Nanobody design against an Actinomycetaceae head-to-tail stopper

The target is a head-to-tail stopper protein from Actinomycetaceae, or possibly one domain of it.

Target sequence: MMDDWRVPVTRIRTADAGVDQYGEPIPGAEAQETLPAGMFAPGASSEPVTPGAAPVITSPTVYWPGQWPDVIASDVLLIAGVRYQVEGDPARWPMGLVATLRAVTEASQ

Starting nanobody: QLQLVESGGGLVQAGGSMRLSCAASRNVAYYFMGWHRQAPGKQRELVAKILGGYIYYADSVKGRFTISRDNTKNTVYLQMNSLKVEDTAVYYCAAFDFVTFREYWGQGTQVTVSS

Here is the predicted structure of the unmutated complex.
Amino acid sequence: MMDDWRVPVTRIRTADAGVDQYGEPIPGAEAQETLPAGMFAPGASSEPVTPGAAPVITSPTVYWPGQWPDVIASDVLLIAGVRYQVEGDPARWPMGLVATLRAVTEASQ
Amino acid sequence: QLQLVESGGGLVQAGGSMRLSCAASRNVAYYFMGWHRQAPGKQRELVAKILGGYIYYADSVKGRFTISRDNTKNTVYLQMNSLKVEDTAVYYCAAFDFVTFREYWGQGTQVTVSS
Repeated sequence: MMDDWRVPVTRIRTADAGVDQYGEPIPGAEAQETLPAGMFAPGASSEPVTPGAAPVITSPTVYWPGQWPDVIASDVLLIAGVRYQVEGDPARWPMGLVATLRAVTEASQ
Repeated sequence: QLQLVESGGGLVQAGGSMRLSCAASRNVAYYFMGWHRQAPGKQRELVAKILGGYIYYADSVKGRFTISRDNTKNTVYLQMNSLKVEDTAVYYCAAFDFVTFREYWGQGTQVTVSS
């Protein structure tokens, strides 16, 4: 039915690499894992967040109907070449998992 | 209710080019938009889809077809280059609304590629 309306999602999770021989933190490697394809709403910076509401900024959101992939608040999701930070713990609904996202941008100088 | 109207179909020689347009009756910036096709005696198949910056093409058309959208005109395009007889089909515009989970379809436009 609606498999045509899903997009690939890759989870990027930073591994805990511990410390070096001098006790200094070792930067963790990013571990990538392919998640089930999800229904992605990219949002808009000046559009309403909810239908019928006054104009507001809409956050990007991904939804997995009938599935609950392993996603936590510290994860980054790669969708369509863009990195998205997971904002808070994903909502676990009886009908699936919803993750609210924020696009990761380079820090301005 | 969202309405979709395809145009630009017709007869074209193999190796030629054609651009299809899908006009939406209202703003579709937040819709997943796509093109499907159905050749005689075959099941309807996904050709291309676009959501924001995400674009997908079926392997059979990759490199030859380009989907694009102009949100100021509520219009989605399918540029078809290097057309083959196998591309002959009725082409349908489709849209998906993530809020209501509703799917919308146009009436289709015939594309015929002659050898």

The target site combines helical residues M2, D4 and W5, strand residues M39, F40, A41, Y63 and P65, and loop residues including M1, R6, V7, P8, P42, A44 and A80. Numbering runs sequentially along each chain and follows no antibody scheme. All structures and binding changes here are computed predictions, not measurements. Each mutant is made from the parent sequence, meaning the best design so far.

1. The binder replacements are G to A at position 34, Y to D at 54 and V to A at 99. Y54, in CDR2, lies against target V7, P8 and A80, while G34 grazes target W5 and V99 has no lasting contact. Would this mutant be a stronger or a weaker candidate for binding? Prediction: Weaker, it seems, so the parent sequence stays. The mutant cannot be placed reliably on the target. Aspartate may suit the nonpolar patch poorly, but its effect is not isolated.

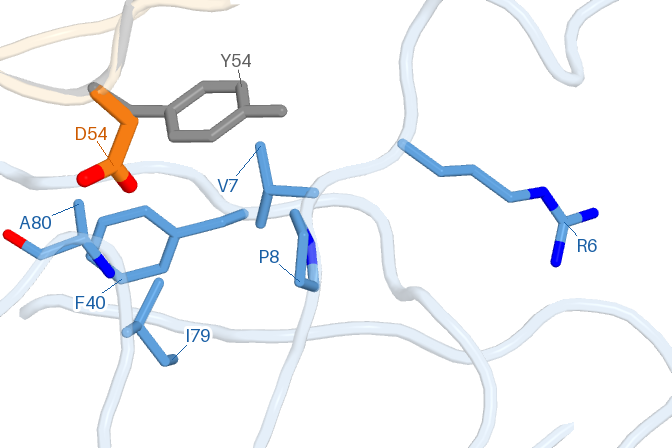
Y to D at position 54 is overlaid on the parent pose near target V7, P8 and A80, with the old side chain gray, the new one orange and target residues blue. These views use one predicted model apiece and draw its polar contacts as dashes; the discussion ignores those that don't recur across predictions.

2. This mutant has Y to T at position 30, A to S at 94, F to W at 101 and E to Q at 103. In CDR1, Y30 touches target A44. In CDR3, A94 touches target W5, E103 hydrogen-bonds to it, and F101 meets target M39 and Y63. Hypothetically, would these replacements make binding worse or better? Prediction: Better, and all four are carried forward. Each position keeps its partners, Q103 also rests against target M1, M2 and W5, and binder K49 shifts its packing from target D4 to W5. A closer fit around the helix may help, though no single replacement can take the credit.

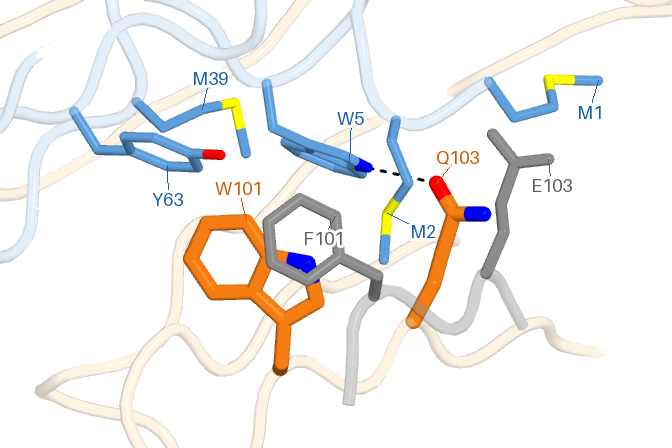
E to Q at position 103 and F to W at 101 appear with target M1, M2, W5, M39 and Y63.

3. The only replacement is V to T at position 99, a CDR3 residue with no persistent target contact. Does it bring about stronger predicted binding than the parent sequence has? Prediction: No; binding is about the same, and V99 stays. Threonine finds no steady partner either, which probably explains why the added hydroxyl matters little.

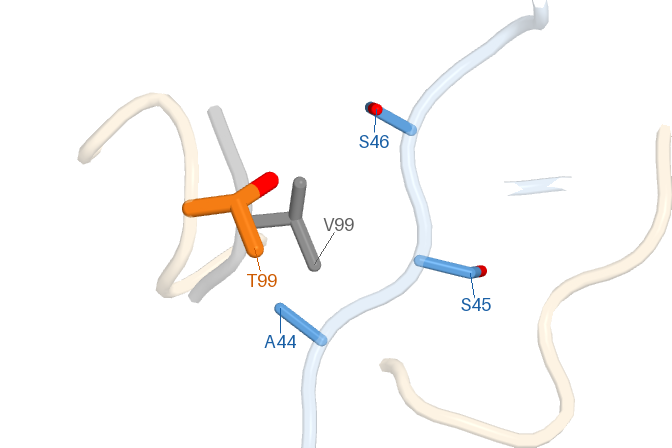
V to T at position 99 appears with target A44, S45 and S46.

4. The binder receives F to R at position 32, K to D at 49 and S to V at 94. All three original residues touch target W5. F32 also meets target V7, and K49 hydrogen-bonds to the backbone of target D4 and R6. Would this be a stronger or a weaker candidate? Prediction: Far weaker, it seems, with no dependable bound structure, and the parent sequence stands. Aspartate cannot donate lysine's hydrogen bonds and may repel target D4, although the other replacements could also contribute.

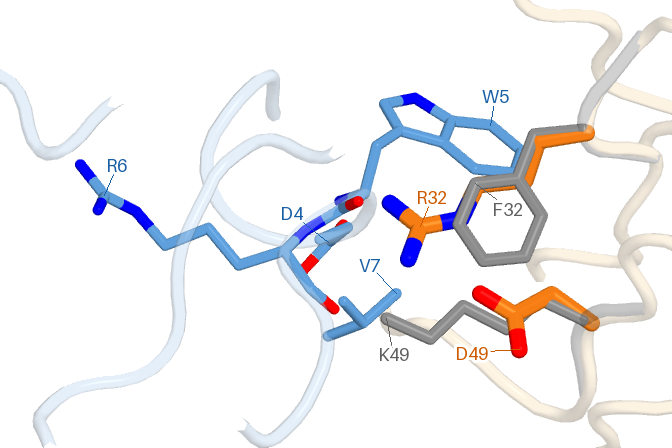
F to R at position 32 and K to D at 49 are overlaid on the parent pose beside target D4, W5, R6 and V7.

5. This mutant carries just S to E at position 94, where serine sits against target W5. Hypothetically, would it bind worse or better? Prediction: Much worse, so S94 is kept. How the mutant would sit is uncertain. Alanine and serine both fit here, which suggests that glutamate is too long or too charged for the space beside the target's indole ring.

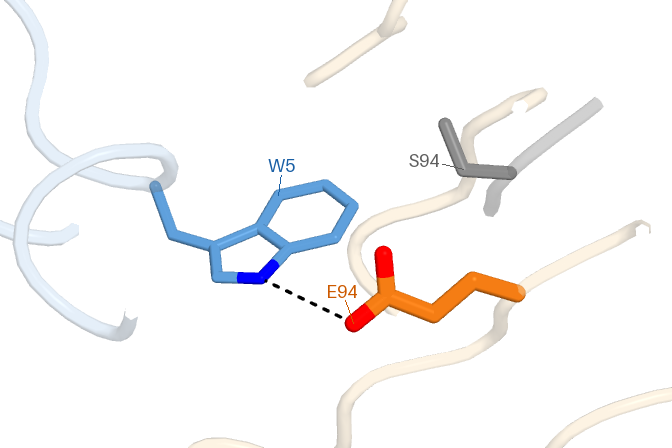
S to E at position 94 is shown with target W5.

6. The replacements are L to G at position 51, V to Y at 99 and Q to W at 103. L51 brushes target F40, V99 has no regular partner, and Q103 touches target M1, M2 and W5, hydrogen-bonding to the last. Does this set strengthen predicted binding? Prediction: No, binding weakens greatly, and the set is dropped. No trustworthy arrangement emerges. Tryptophan may crowd the helix and forfeit the hydrogen bond, while glycine may loosen CDR2.

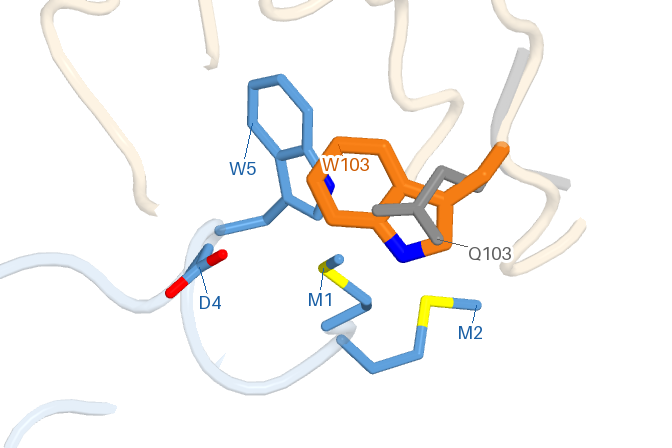
Q to W at position 103 is overlaid on the parent pose near target M1, M2, D4 and W5.

7. This mutant combines N to Y at position 27, T to M at 30, Y to V at 54 and F to V at 98. N27 has no stable contact, T30 meets target A44, Y54 covers target V7, P8 and A80, and F98 touches target A41 and P42. Would it be a stronger or a weaker candidate? Prediction: Much weaker, it seems, and the parent sequence is retained. Its contacts cannot be assigned with confidence. Valines plausibly fail to reach surfaces that the aromatic rings cover, but the four effects cannot be separated.

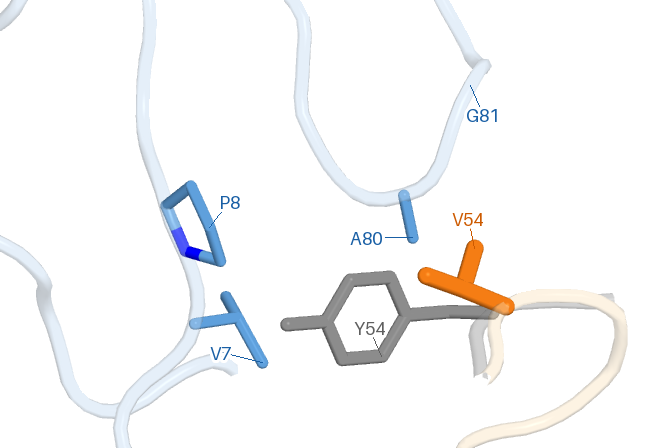
Y to V at position 54 is overlaid on the parent pose near target V7, P8, A80 and G81.

8. The single replacement is N to R at position 27, in CDR1, where asparagine has no steady hold on the target. Hypothetically, would binding become worse or better? Prediction: Neither, to any clear degree, so N27 stays. Arginine also makes no lasting contact, and its charge probably lies too far from the target to matter.

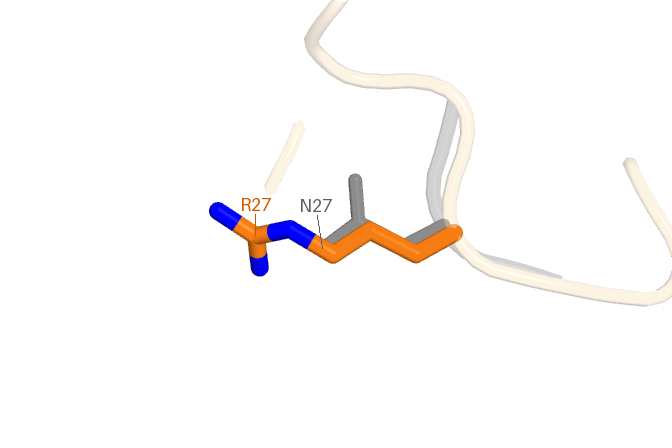
N to R at position 27 is shown with the old binder laid onto the new pose and no target residue close enough to draw.

9. The binder takes L to I at position 51, in CDR2, where leucine only skims target F40. Does this bring about stronger predicted binding? Prediction: Yes, stronger binding results, and I51 joins the parent sequence. Isoleucine settles against target W5 and P42, and binder F32 trades target V7 for M39, F40 and A41. Meanwhile binder H36 loses target W5, and binder F98 loses target P42. Branching closer to the backbone apparently puts the same nonpolar bulk where it fits more snugly.

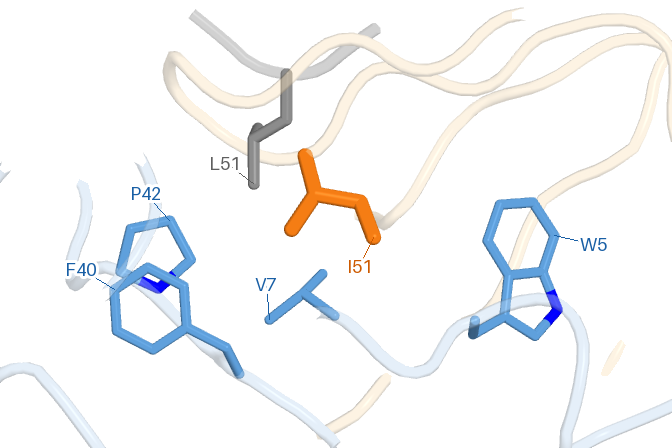
L to I at position 51 appears with target W5, V7, F40 and P42.

10. This mutant has M to Q at position 33, G to V at 34 and F to V at 96. M33 and G34 make only glancing contact with target W5, while F96 rests on target W5 and M39. Would it be a stronger or a weaker candidate? Prediction: Far weaker, it seems, and none of the replacements is kept. No reliable binding geometry is found. Added bulk at 34 and lost bulk at 96 may together distort the pocket for target W5, and glutamine could disturb the binder's core.

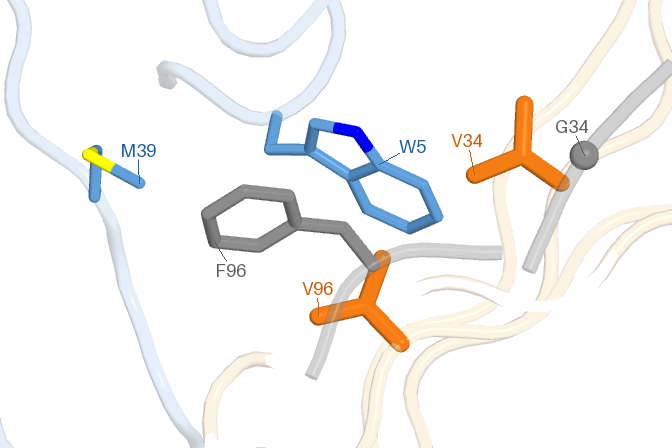
F to V at position 96 and G to V at 34 appear with target W5 and M39.

11. The replacements are Y to L at position 31, F to A at 32 and T to E at 100. F32 touches target W5, M39, F40 and A41, while Y31 and T100 have no consistent partners. Hypothetically, would this mutant bind worse or better? Prediction: Better, and it becomes the parent sequence. A32 touches only target W5, and L31 and E100 remain unengaged. Binder H36 and Q103 gain packing against target W5, and binder F98 exchanges target Y63 for F40. Removing the ring at 32 may let its neighbors settle closer, though the other replacements could matter indirectly.

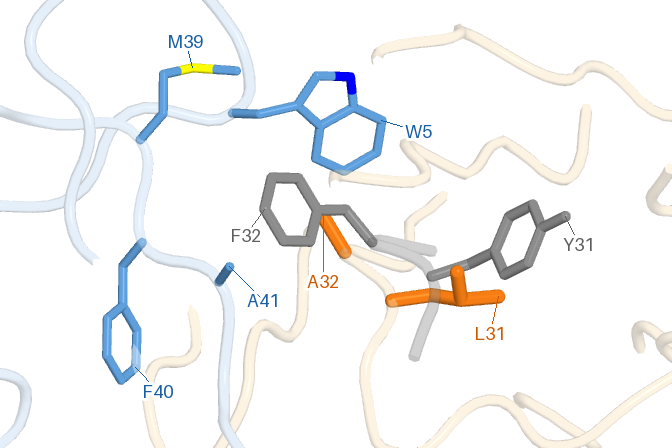
F to A at position 32 and Y to L at 31 appear with target W5, M39, F40 and A41.

12. The binder receives M to W at position 33, G to W at 53, S to L at 94 and F to I at 98. M33 grazes target W5, G53 grazes target A80, S94 adjoins target W5, and F98 spans target M39 through P42. Does this combination strengthen predicted binding? Prediction: No, binding weakens sharply, and the parent sequence stays. W53 reaches target F40, I79, A80, V82 and Y84, hydrogen-bonding to the last, and W33 and L94 keep the old contacts. However, I98 retains only target M39 and A41, binder H36 and K49 lose packing against target W5, and binder L46 leaves target D4. The extra bulk may push the helix away, outweighing the new contacts.

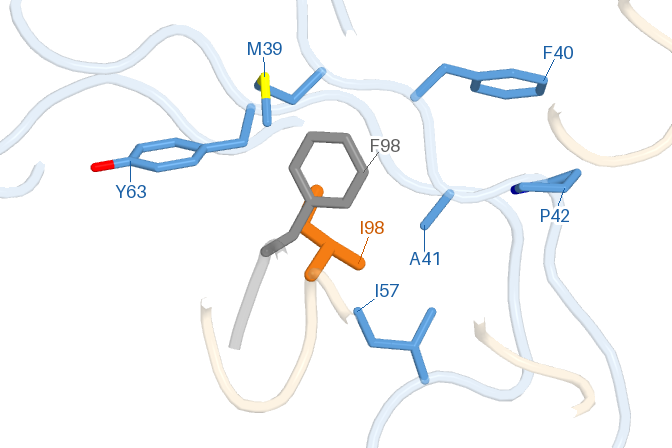
F to I at position 98 appears with target M39, F40, A41, P42 and Y63.

13. This mutant carries A to V at position 29, T to Y at 30 and W to F at 101. A29 lightly touches target P42, T30 meets target A44, and W101 covers target M2, M39, Y63 and P65. Would it be a stronger or a weaker candidate? Prediction: Weaker, it seems, so it is set aside. Y30 still meets target A44, but V29 has no steady contact and F101 no longer reaches target P65. The smaller ring is a plausible cause, although it is never tried alone.

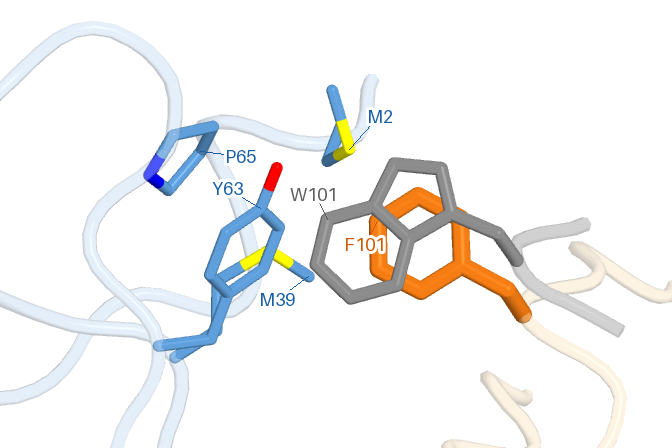
W to F at position 101 appears with target M2, M39, Y63 and P65.

14. The replacements are T to V at position 30, K to P at 49 and Y to F at 54. T30 touches target A44, K49 touches target W5 and hydrogen-bonds to the D4 and R6 backbone, and Y54 lies on target V7, P8 and A80. Hypothetically, would binding be worse or better? Prediction: Far worse, leaving the parent sequence unchanged. The mutant's placement is unresolved. Proline is the likeliest culprit, since it cannot supply lysine's hydrogen bonds and may distort the binder's backbone.

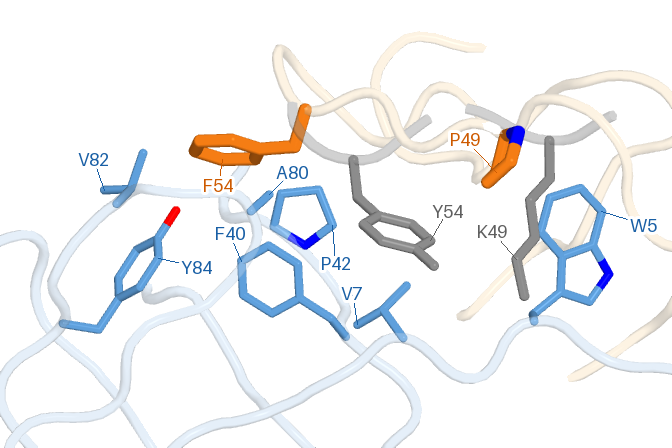
Y to F at position 54 and K to P at 49 appear with target residues including W5, V7, F40 and A80.

15. This mutant combines G to S at position 53, Y to R at 54 and F to Y at 96. G53 brushes target A80, Y54 covers target V7, P8 and A80, and F96 meets target M2, W5 and M39. Does it bring about stronger predicted binding? Prediction: No, binding weakens greatly, and the mutant is discarded. S53 has no stable partner, while Y96 keeps the old contacts. R54 touches target A80 and V82 and hydrogen-bonds to Y84, but leaves V7 and P8. Although binder Y56 picks up target V7, binder I51, F98 and W101 lose target W5, M39 and M2, respectively. The new polar contact probably cannot repay the lost nonpolar packing.

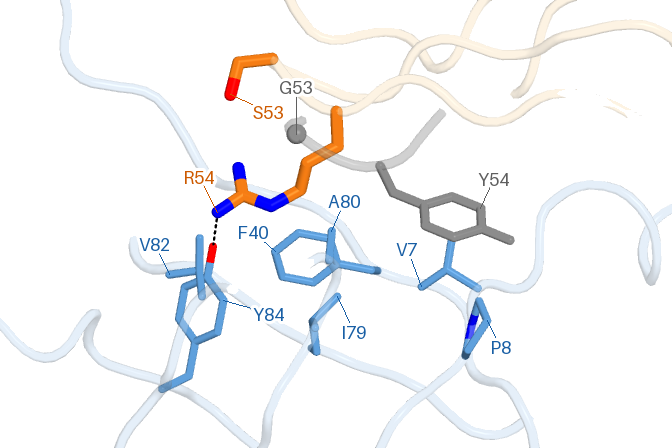
Y to R at position 54 and G to S at 53 appear with target V7, P8, A80, V82 and Y84.

16. The lone replacement is F to V at position 96, where the ring contacts target M2, W5 and M39. Would this be a stronger or a weaker candidate? Prediction: Weaker, it seems, so F96 stays. Valine keeps target M2 and W5 but misses M39. Binder I51 loses target P42, binder W101 loses target P65, and binder Q103 loses its hydrogen bond to target W5. The ring seems to bridge helix and strand while steadying its neighbors.

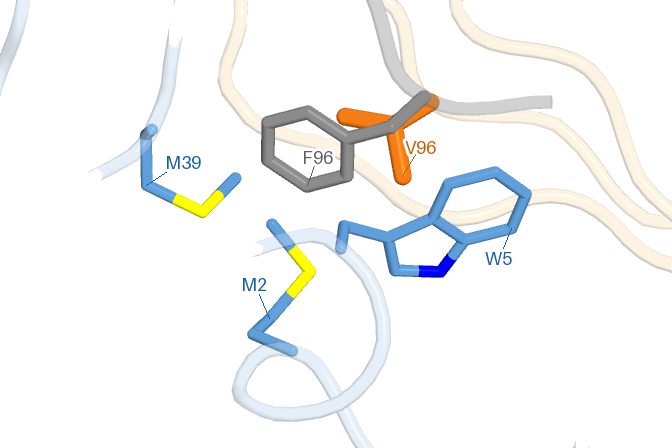
F to V at position 96 appears with target M2, W5 and M39.

The best design overall is mutant 11, which accumulates T30, L31, A32, I51, S94, E100, W101 and Q103. It is predicted to bind far better than the starting nanobody, and its interface is modelled with confidence.

Final sequence: QLQLVESGGGLVQAGGSMRLSCAASRNVATLAMGWHRQAPGKQRELVAKIIGGYIYYADSVKGRFTISRDNTKNTVYLQMNSLKVEDTAVYYCSAFDFVEWRQYWGQGTQVTVSS

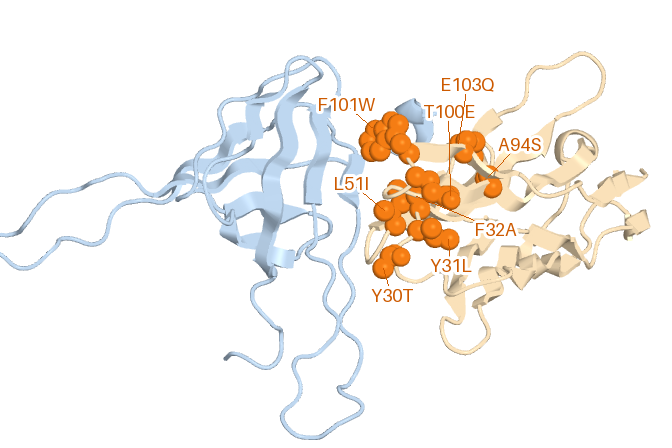
The final complex shows the target in pale blue, the binder in pale orange and the side chains that differ from the start as orange spheres.

The predictions favor a binder that encloses target W5 without crowding it. That means small side chains at binder positions 32 and 94, isoleucine at 51 and phenylalanine at 96, with single replacements supporting the choices at 51, 94 and 96. Hydrogen bonds border this pocket, from binder H36 to target D4, binder K49 to the target D4 and R6 backbone, and binder Q103 to target W5.

Around the pocket, the predictions favor aromatic rings on largely nonpolar surfaces: binder Y54 on target V7, P8 and A80, binder F98 along target M39 through P42, and binder W101 on target M2, M39, Y63 and P65. These preferences are less certain because they come from combined replacements. The clearest things to avoid are glutamate at 94 and valine at 96, and probably also other bulky residues at 94, loss of K49, or loss of the rings at 54 and 98. The single replacements at 27 and 99, which lack steady contacts, leave predicted binding about the same.